Substitutions in a nanobody directed at an AlpA family phage regulatory protein

The starting design was a 116-residue nanobody, modelled with all three CDRs and part of its framework against an AlpA family phage regulatory protein from Parashewanella spongiae. All structures and outcomes were computed, and none was tested experimentally. Residues are numbered sequentially along each chain, without an antibody numbering scheme.

Target sequence: MTMKQSAIIASMLKKQQPERLIRITEMTVLLGIHRSTLNRRVKRKQFPKPKVGANNRTLGWPVSVYNKWLKQASD

Starting nanobody: QVQLVESGGGLVQPGGRLRLSCAASGFTSSIKLWQWYRQSPGTERELVAAIKRNRRMIDYGDSVKGRFTISRDNAKTTVYLEMNSLKPEDTATYYCSALEGLSKYWGRGTQVTVSS

The two are predicted to dock like this:
């Protein structure tokens, strides 16, 4: 009984901790570029696509997506 | 701990040239994005140029495009800003910045003054 209950609780806790999103304003500060430039790069696939919410509102980028882009090796 | 030290600033006449350098100490394998910013008194700090380690992203501010060139030397852990055709409007303190993930490091700045 306690093991099944523990598994359910662990699953609920895991679902309650969504990955942090870097919002557009934070991203512009990190990269030092204007929002219009950032949007253009996303459109041209020169920067990762953000998560999008209702009505196509940009929610932001997961930190893992940003870190992957930032650490991309040169080839 | 990462330290960024800018050098190469000074006084130059309009139309002149300067080369800024920014040397990092502490470690180099985690710095993936280098930036140059500038700030004049009474204005906001603005991006001048940026270069990613893999050279897939090189950015310039509109006012310096075609006149400034950013480059880097990974072996020396150094980023450069070659400034040509300097104008009085380029007078500012120039700051080096580097990103390690979400952490943004700054140098102390170097003064560039363009005046006749």
């Amino acid at each position: 009984m306690t093991m099944k209950q523990s598994a359910i609780i662990a699953s609920m806790l895991k679902k309650q901790q969504p990955e942090r999103l870097i919002r557009i304003t934070e991203m512009t500060v990190l990269l030092g570029i204007h929002r219009s430039t950032l949007n253009r790069r996303v459109k041209r696939k020169q920067f990762p696509k953000p998560k999008v919410g209702a009505n196509n509102r940009t929610l932001g980028w997961p930190v893992s997506v940003y870190n992957k882009w930032l650490k991309q090796a040169s080839d | 701990q990462v330290q960024l030290v800018e050098s190469g600033g000074g006084l130059v006449q309009p139309g002149g040239r300067l080369r800024l350098s920014c040397a990092a100490s502490g470690f180099t394998s985690s710095i993936k994005l280098w930036q140059w910013y500038r700030q004049s008194p009474g204005t906001e700090r603005e991006l001048v140029a940026a270069i990613k380690r893999n050279r897939r992203m090189i950015d310039y501010g509109d006012s310096v495009k075609g006149r400034f060139t950013i480059s880097r030397d990974n072996a020396k852990t150094t980023v450069y800003l070659e400034m040509n055709s300097l104008k009085p409007e380029d007078t500012a303190t120039y700051y080096c910045s580097a990103l390690e993930g979400l952490s943004k490091y700054w140098g102390r700045g170097t003064q560039v003054t363009v005046s006749s």

In CDR3, Leu102 lay against target Ile22, Val63 and Tyr66, Leu99 met target Leu30, and the Gly101 backbone hydrogen-bonded to target Tyr66. Nanobody Gln35 and Lys104 bonded to the target backbone between Val29 and Leu31, while framework Tyr37 and Leu47 covered target Gly32. Nanobody Lys32, Leu33, Lys52 and Met57 gathered around target Trp69 and Leu70, and Asp59 formed a salt bridge with target Arg41. Each subsequent design modified the reference, meaning the best nanobody so far, and was compared with it.

Design 1 changed asparagine 54 to aspartate and ranked about level with the reference, which was retained. Asn54 in CDR2 had only grazed target Gln72 and Ala73. The aspartate rested on Ala73 and bonded to the Ser74 backbone, but these peripheral contacts brought no evident benefit.

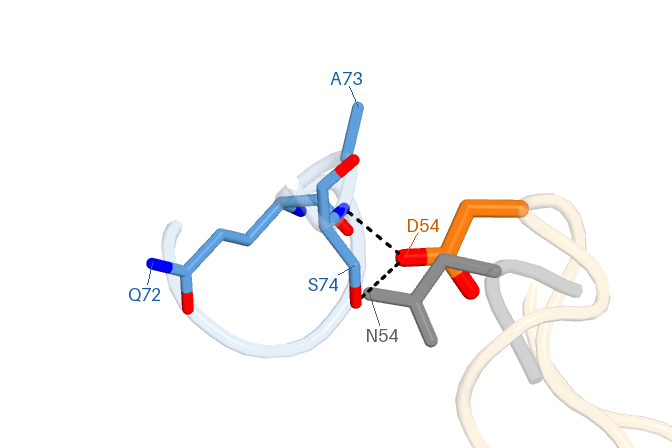
Asn54 to aspartate near target Gln72, Ala73 and Ser74, with the old side chain gray, the new one orange and target residues blue. In every panel, a dashed line is a polar contact in that particular model; the description keeps to bonds found in a majority of the models.

Design 2 combined glycine 101 to serine with leucine 102 to tyrosine, and predicted binding was far weaker. The nanobody could not be placed reliably. A large, polar-tipped ring may have fitted poorly where leucine met target Ile22, Val63 and Tyr66, although this pair alone could not separate the two effects.

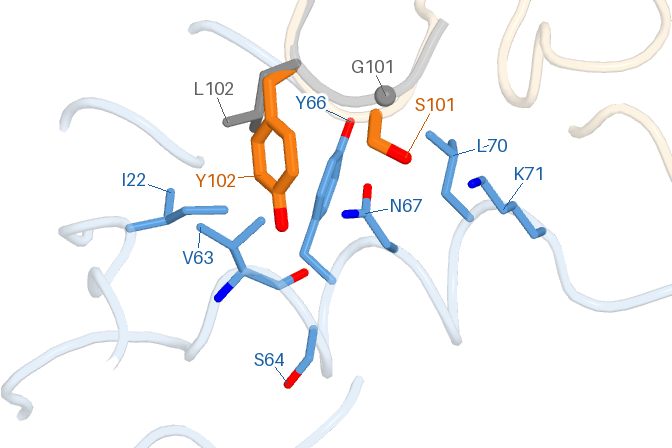
Gly101 to serine and Leu102 to tyrosine, overlaid on the reference pose near target Ile22, Val63, Tyr66 and Asn67.

Changing leucine 33 to valine in design 3 was expected to reduce affinity. Leu33 in CDR1 had made a hydrophobic contact with target Leu70, and the variant had no dependable binding geometry. The shorter, β-branched valine perhaps failed to reach that partner.

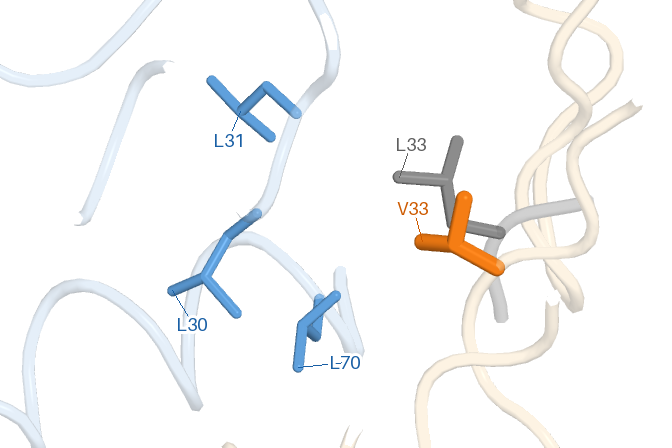
Leu33 to valine beside target Leu30, Leu31 and Leu70.

Design 4, with aspartate 59 to tyrosine and glycine 101 to glutamate, ranked far worse, and its placement was uncertain. Tyrosine could not reproduce the salt bridge to target Arg41, and glutamate added bulk and charge near target Tyr66. Either could have been responsible.

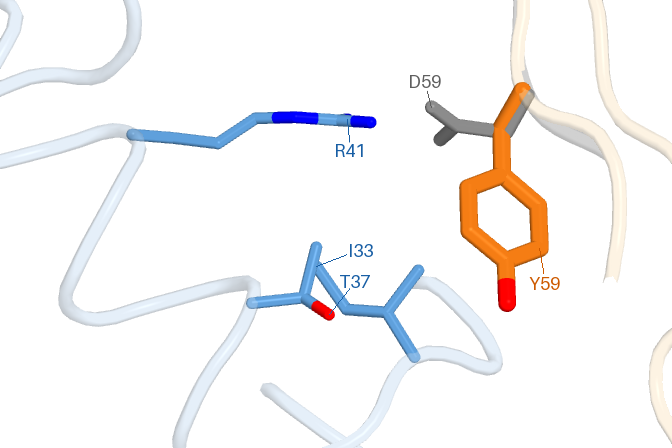
Asp59 to tyrosine, overlaid on the reference pose near target Ile33, Thr37 and Arg41.

In design 5, aspartate 59 to valine and leucine 102 to arginine were predicted to destabilize the complex greatly. No trustworthy arrangement emerged. The pair removed the charge facing target Arg41 and introduced one at the hydrophobic patch around target Ile22 and Val63, both plausibly costly.

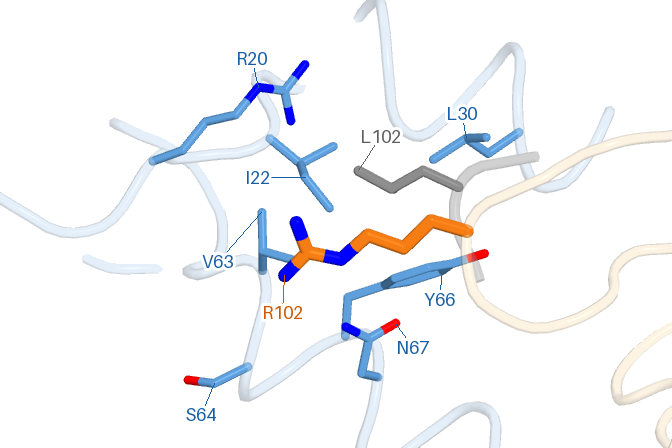
Leu102 to arginine, overlaid on the reference pose near target Arg20, Ile22, Val63 and Tyr66.

Design 6 carried glycine 101 to serine alone, was expected to enhance affinity, and became the reference. Serine preserved the backbone bond to target Tyr66, and its small polar side chain suited a new hydrogen bond with target Asn67. This pointed to Tyr102 as the likely liability in design 2.

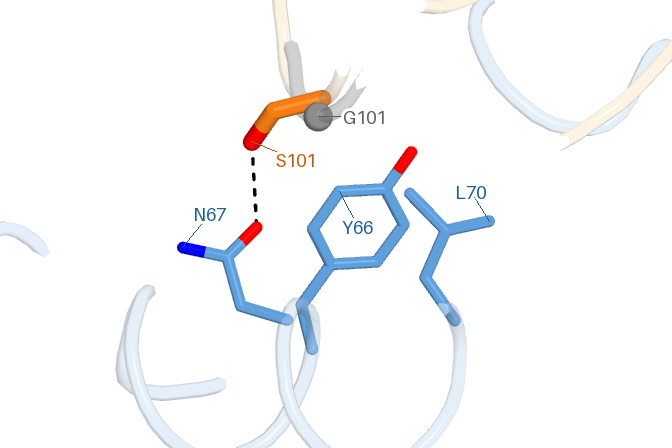
Gly101 to serine beside target Tyr66, Asn67 and Leu70.

With lysine 52 to arginine and leucine 102 to serine, design 7 was much less likely to bind, by the model, and its orientation was unresolved. Lys52 had lain along target Trp69 and Leu70 and bonded to the Trp69 backbone, an arrangement that the broader arginine might have disturbed. Serine also offered little to cover the hydrophobic patch left by Leu102.

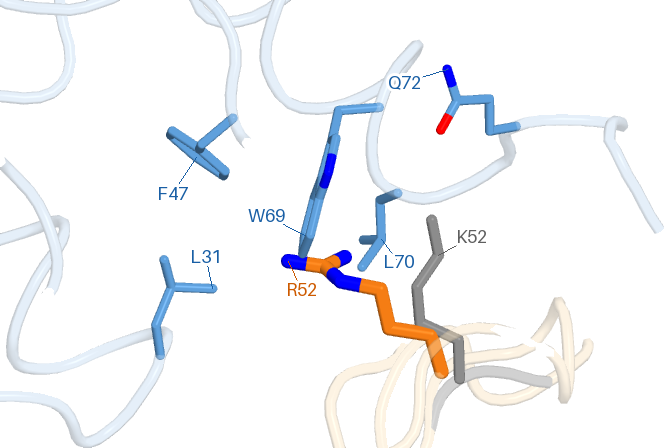
Lys52 to arginine, overlaid on the reference pose near target Trp69, Leu70 and Gln72.

Design 8 changed asparagine 54 to serine and methionine 57 to isoleucine; predicted binding was stronger, and both were carried forward. Ser54 settled against target Ala73, whereas Ile57 gave up methionine's contact with target Trp69 and found no lasting partner. Nanobody Lys52 gained a bond to the target Gln72 backbone and a salt bridge with target Asp75. The benefit may therefore have come indirectly, through a repositioning of CDR2.

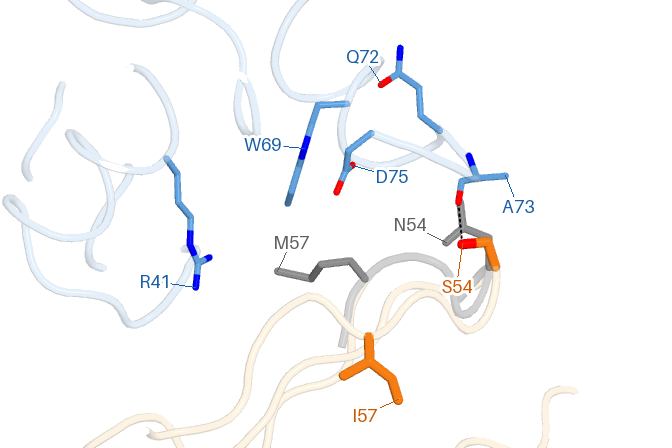
Asn54 to serine and Met57 to isoleucine near target Trp69, Gln72, Ala73 and Asp75.

Serine 54 to glycine and isoleucine 58 to valine made design 9 rank worse. Valine still met target Trp69, as Ile58 had, but glycine only brushed target Ala73. Nanobody Lys52 gained contact with target Leu70 and lost its salt bridge to Asp75, possibly because the smaller residues loosened the loop.

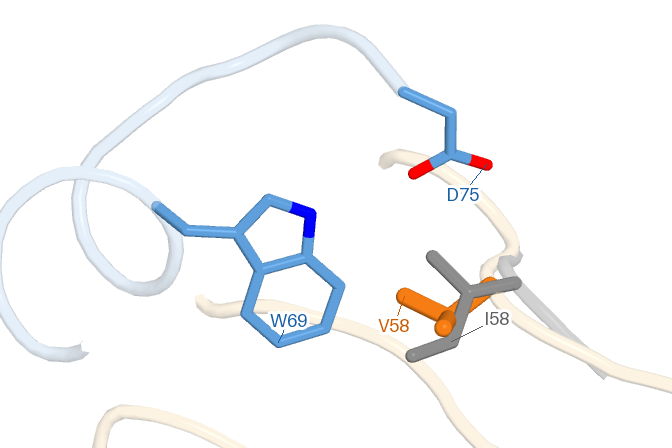
Ile58 to valine near target Trp69 and Asp75.

Design 10 paired lysine 52 to proline with serine 101 to asparagine and was expected to reduce affinity sharply. Asn101 kept the bonds to target Tyr66 and Asn67, but proline lost the lysine's links to target Trp69, Gln72 and Asp75 and scarcely reached Ala73. Nanobody Arg53 and Ser54 now met target Ser74, while Ser54 left Ala73 and Ile58 left Trp69. These losses suggested that proline was the main cause.

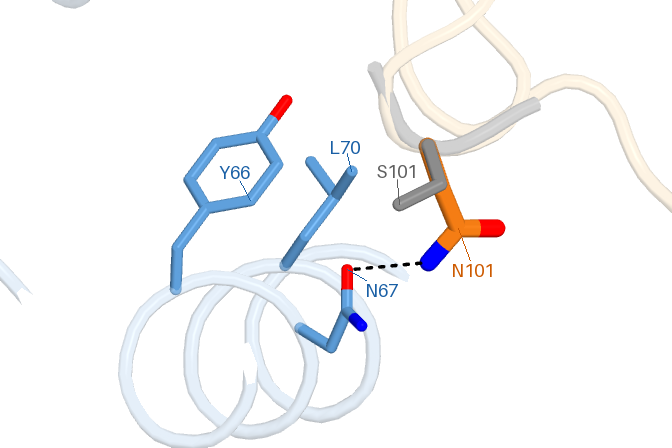
Ser101 to asparagine beside target Tyr66, Asn67 and Leu70.

For design 11, leucine 33 to isoleucine and leucine 102 to glycine, predicted binding was much weaker. The complex could not be modelled with confidence. Glycine left no side chain for target Ile22, Val63 and Tyr66, and isoleucine placed a β-branch next to target Leu70, as valine had in design 3.

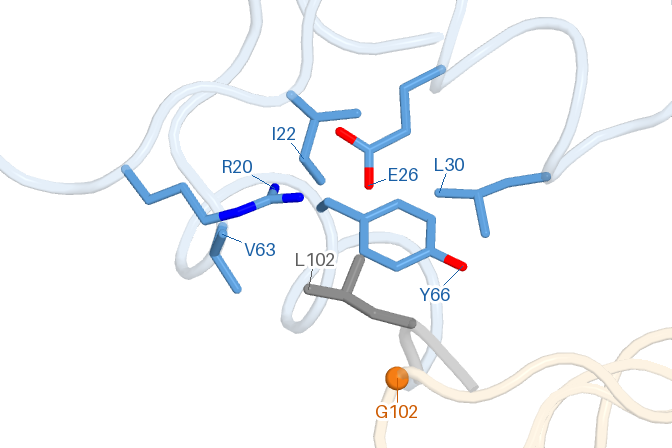
Leu102 to glycine, overlaid on the reference pose near target Ile22, Leu30, Val63 and Tyr66.

Design 12 changed serine 101 to threonine, leaving predicted affinity essentially unchanged, and was not adopted. The backbone bond to target Tyr66 persisted, while the hydrogen bond to Asn67 gave way to close contact with both residues. The added methyl group may have offset the lost bond.

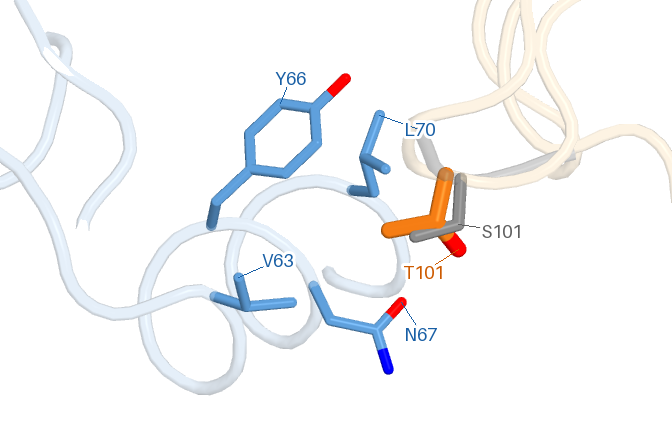
Ser101 to threonine near target Val63, Tyr66, Asn67 and Leu70.

Leucine 102 to phenylalanine, in design 13, was predicted to destabilize the complex. The ring kept leucine's partners and also reached target Leu30, as did nanobody Lys104, but nanobody Gln35 lost its bond to the Leu30 backbone. Extra hydrophobic bulk apparently disturbed the neighbouring fit.

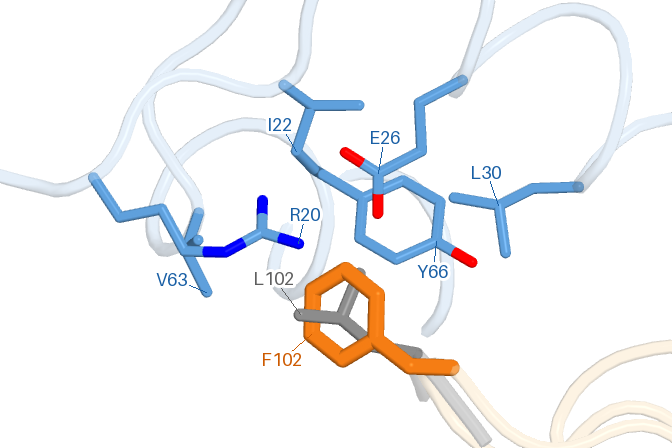
Leu102 to phenylalanine among target Ile22, Leu30, Val63 and Tyr66.

Design 14, with leucine 99 to methionine and glutamate 100 to lysine, ranked far worse. Methionine stayed against target Leu30, which nanobody Leu102 now also touched, and Lys100 lost glutamate's marginal contact with target Leu70. In CDR2, Lys52 lost its bonds to target Gln72 and Asp75. The local contacts explained neither this distant change nor the size of the decline.

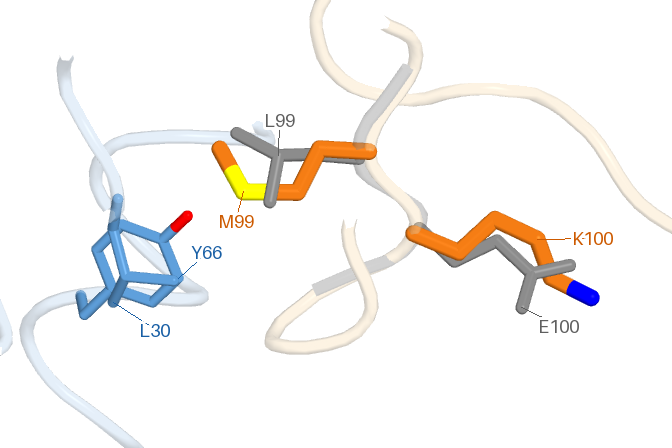
Leu99 to methionine and Glu100 to lysine near target Leu30 and Tyr66.

With lysine 32 to glutamine and isoleucine 58 to threonine, design 15 was more likely to bind, by the model, and became the reference. Gln32 lay against target Leu70 and Lys71, and Thr58 against target Trp69, just as their predecessors had, so the contacts did not explain the gain. Removing a positive charge beside Lys71 may have relieved repulsion, but neither substitution was tried alone.

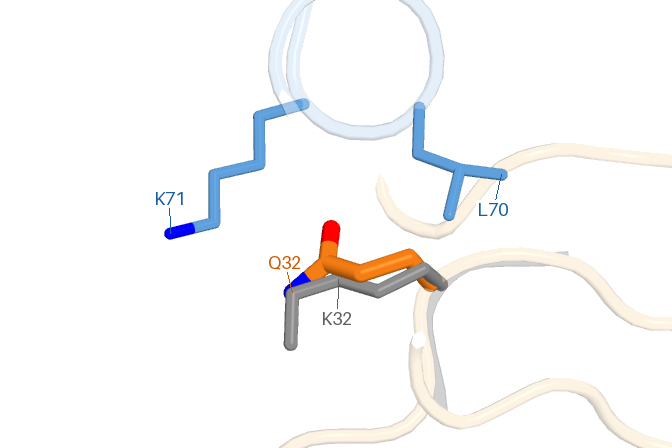
Lys32 to glutamine beside target Leu70 and Lys71.

Design 16 introduced serine 54 to aspartate and leucine 102 to serine, which were expected to reduce affinity greatly. No convincing complex was obtained. Aspartate replaced the serine touching target Ala73, but had been tolerated in design 1, so losing leucine's hydrophobic contacts was the likelier cause.

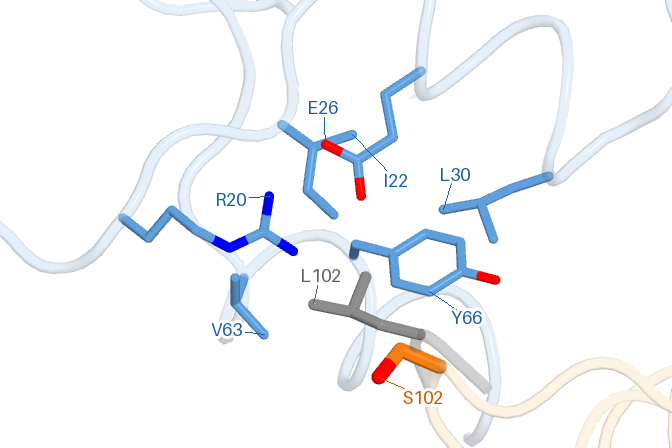
Leu102 to serine near target Ile22, Leu30, Val63 and Tyr66.

Design 15 was the best overall and ranked far better than the start, with a confidently predicted interface. It carried Gln32, Ser54, Ile57, Thr58 and Ser101, and both its Lys52 and Arg56 formed salt bridges with target Asp75.

Final nanobody: QVQLVESGGGLVQPGGRLRLSCAASGFTSSIQLWQWYRQSPGTERELVAAIKRSRRITDYGDSVKGRFTISRDNAKTTVYLEMNSLKPEDTATYYCSALESLSKYWGRGTQVTVSS

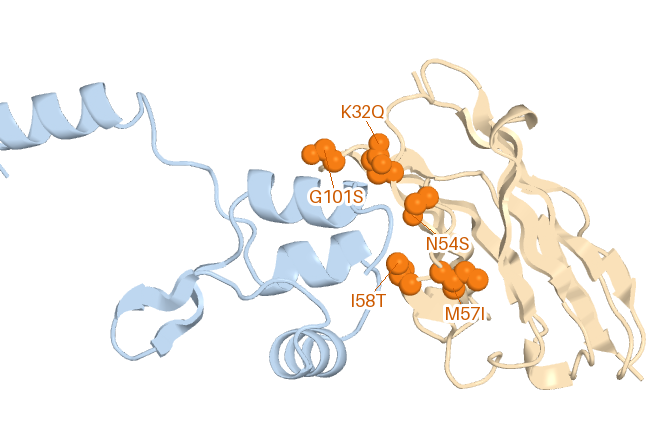
The final complex, with the target pale blue, the nanobody pale orange and side chains that differ from the start as orange spheres.

Overall, the predictions favored leucine at nanobody position 102, against target Ile22, Val63 and Tyr66, and at 33, against target Leu70. They favored a small hydroxyl-bearing residue at 101 beside target Asn67, and supported keeping Lys52 by target Trp69 and Asp75 and Asp59 opposite target Arg41, although those positions were changed only in pairs. Leu99 and the backbone bonds made by Gln35 and Lys104 held the region around target Leu30. The nanobody's Gln32, Ser54, Ile57 and Thr58 were favored in combination. The changes to avoid, on this evidence, were aromatic, charged or very small residues at 102, β-branching at 33, proline at 52, and combinations that pulled Lys52 away from target Asp75.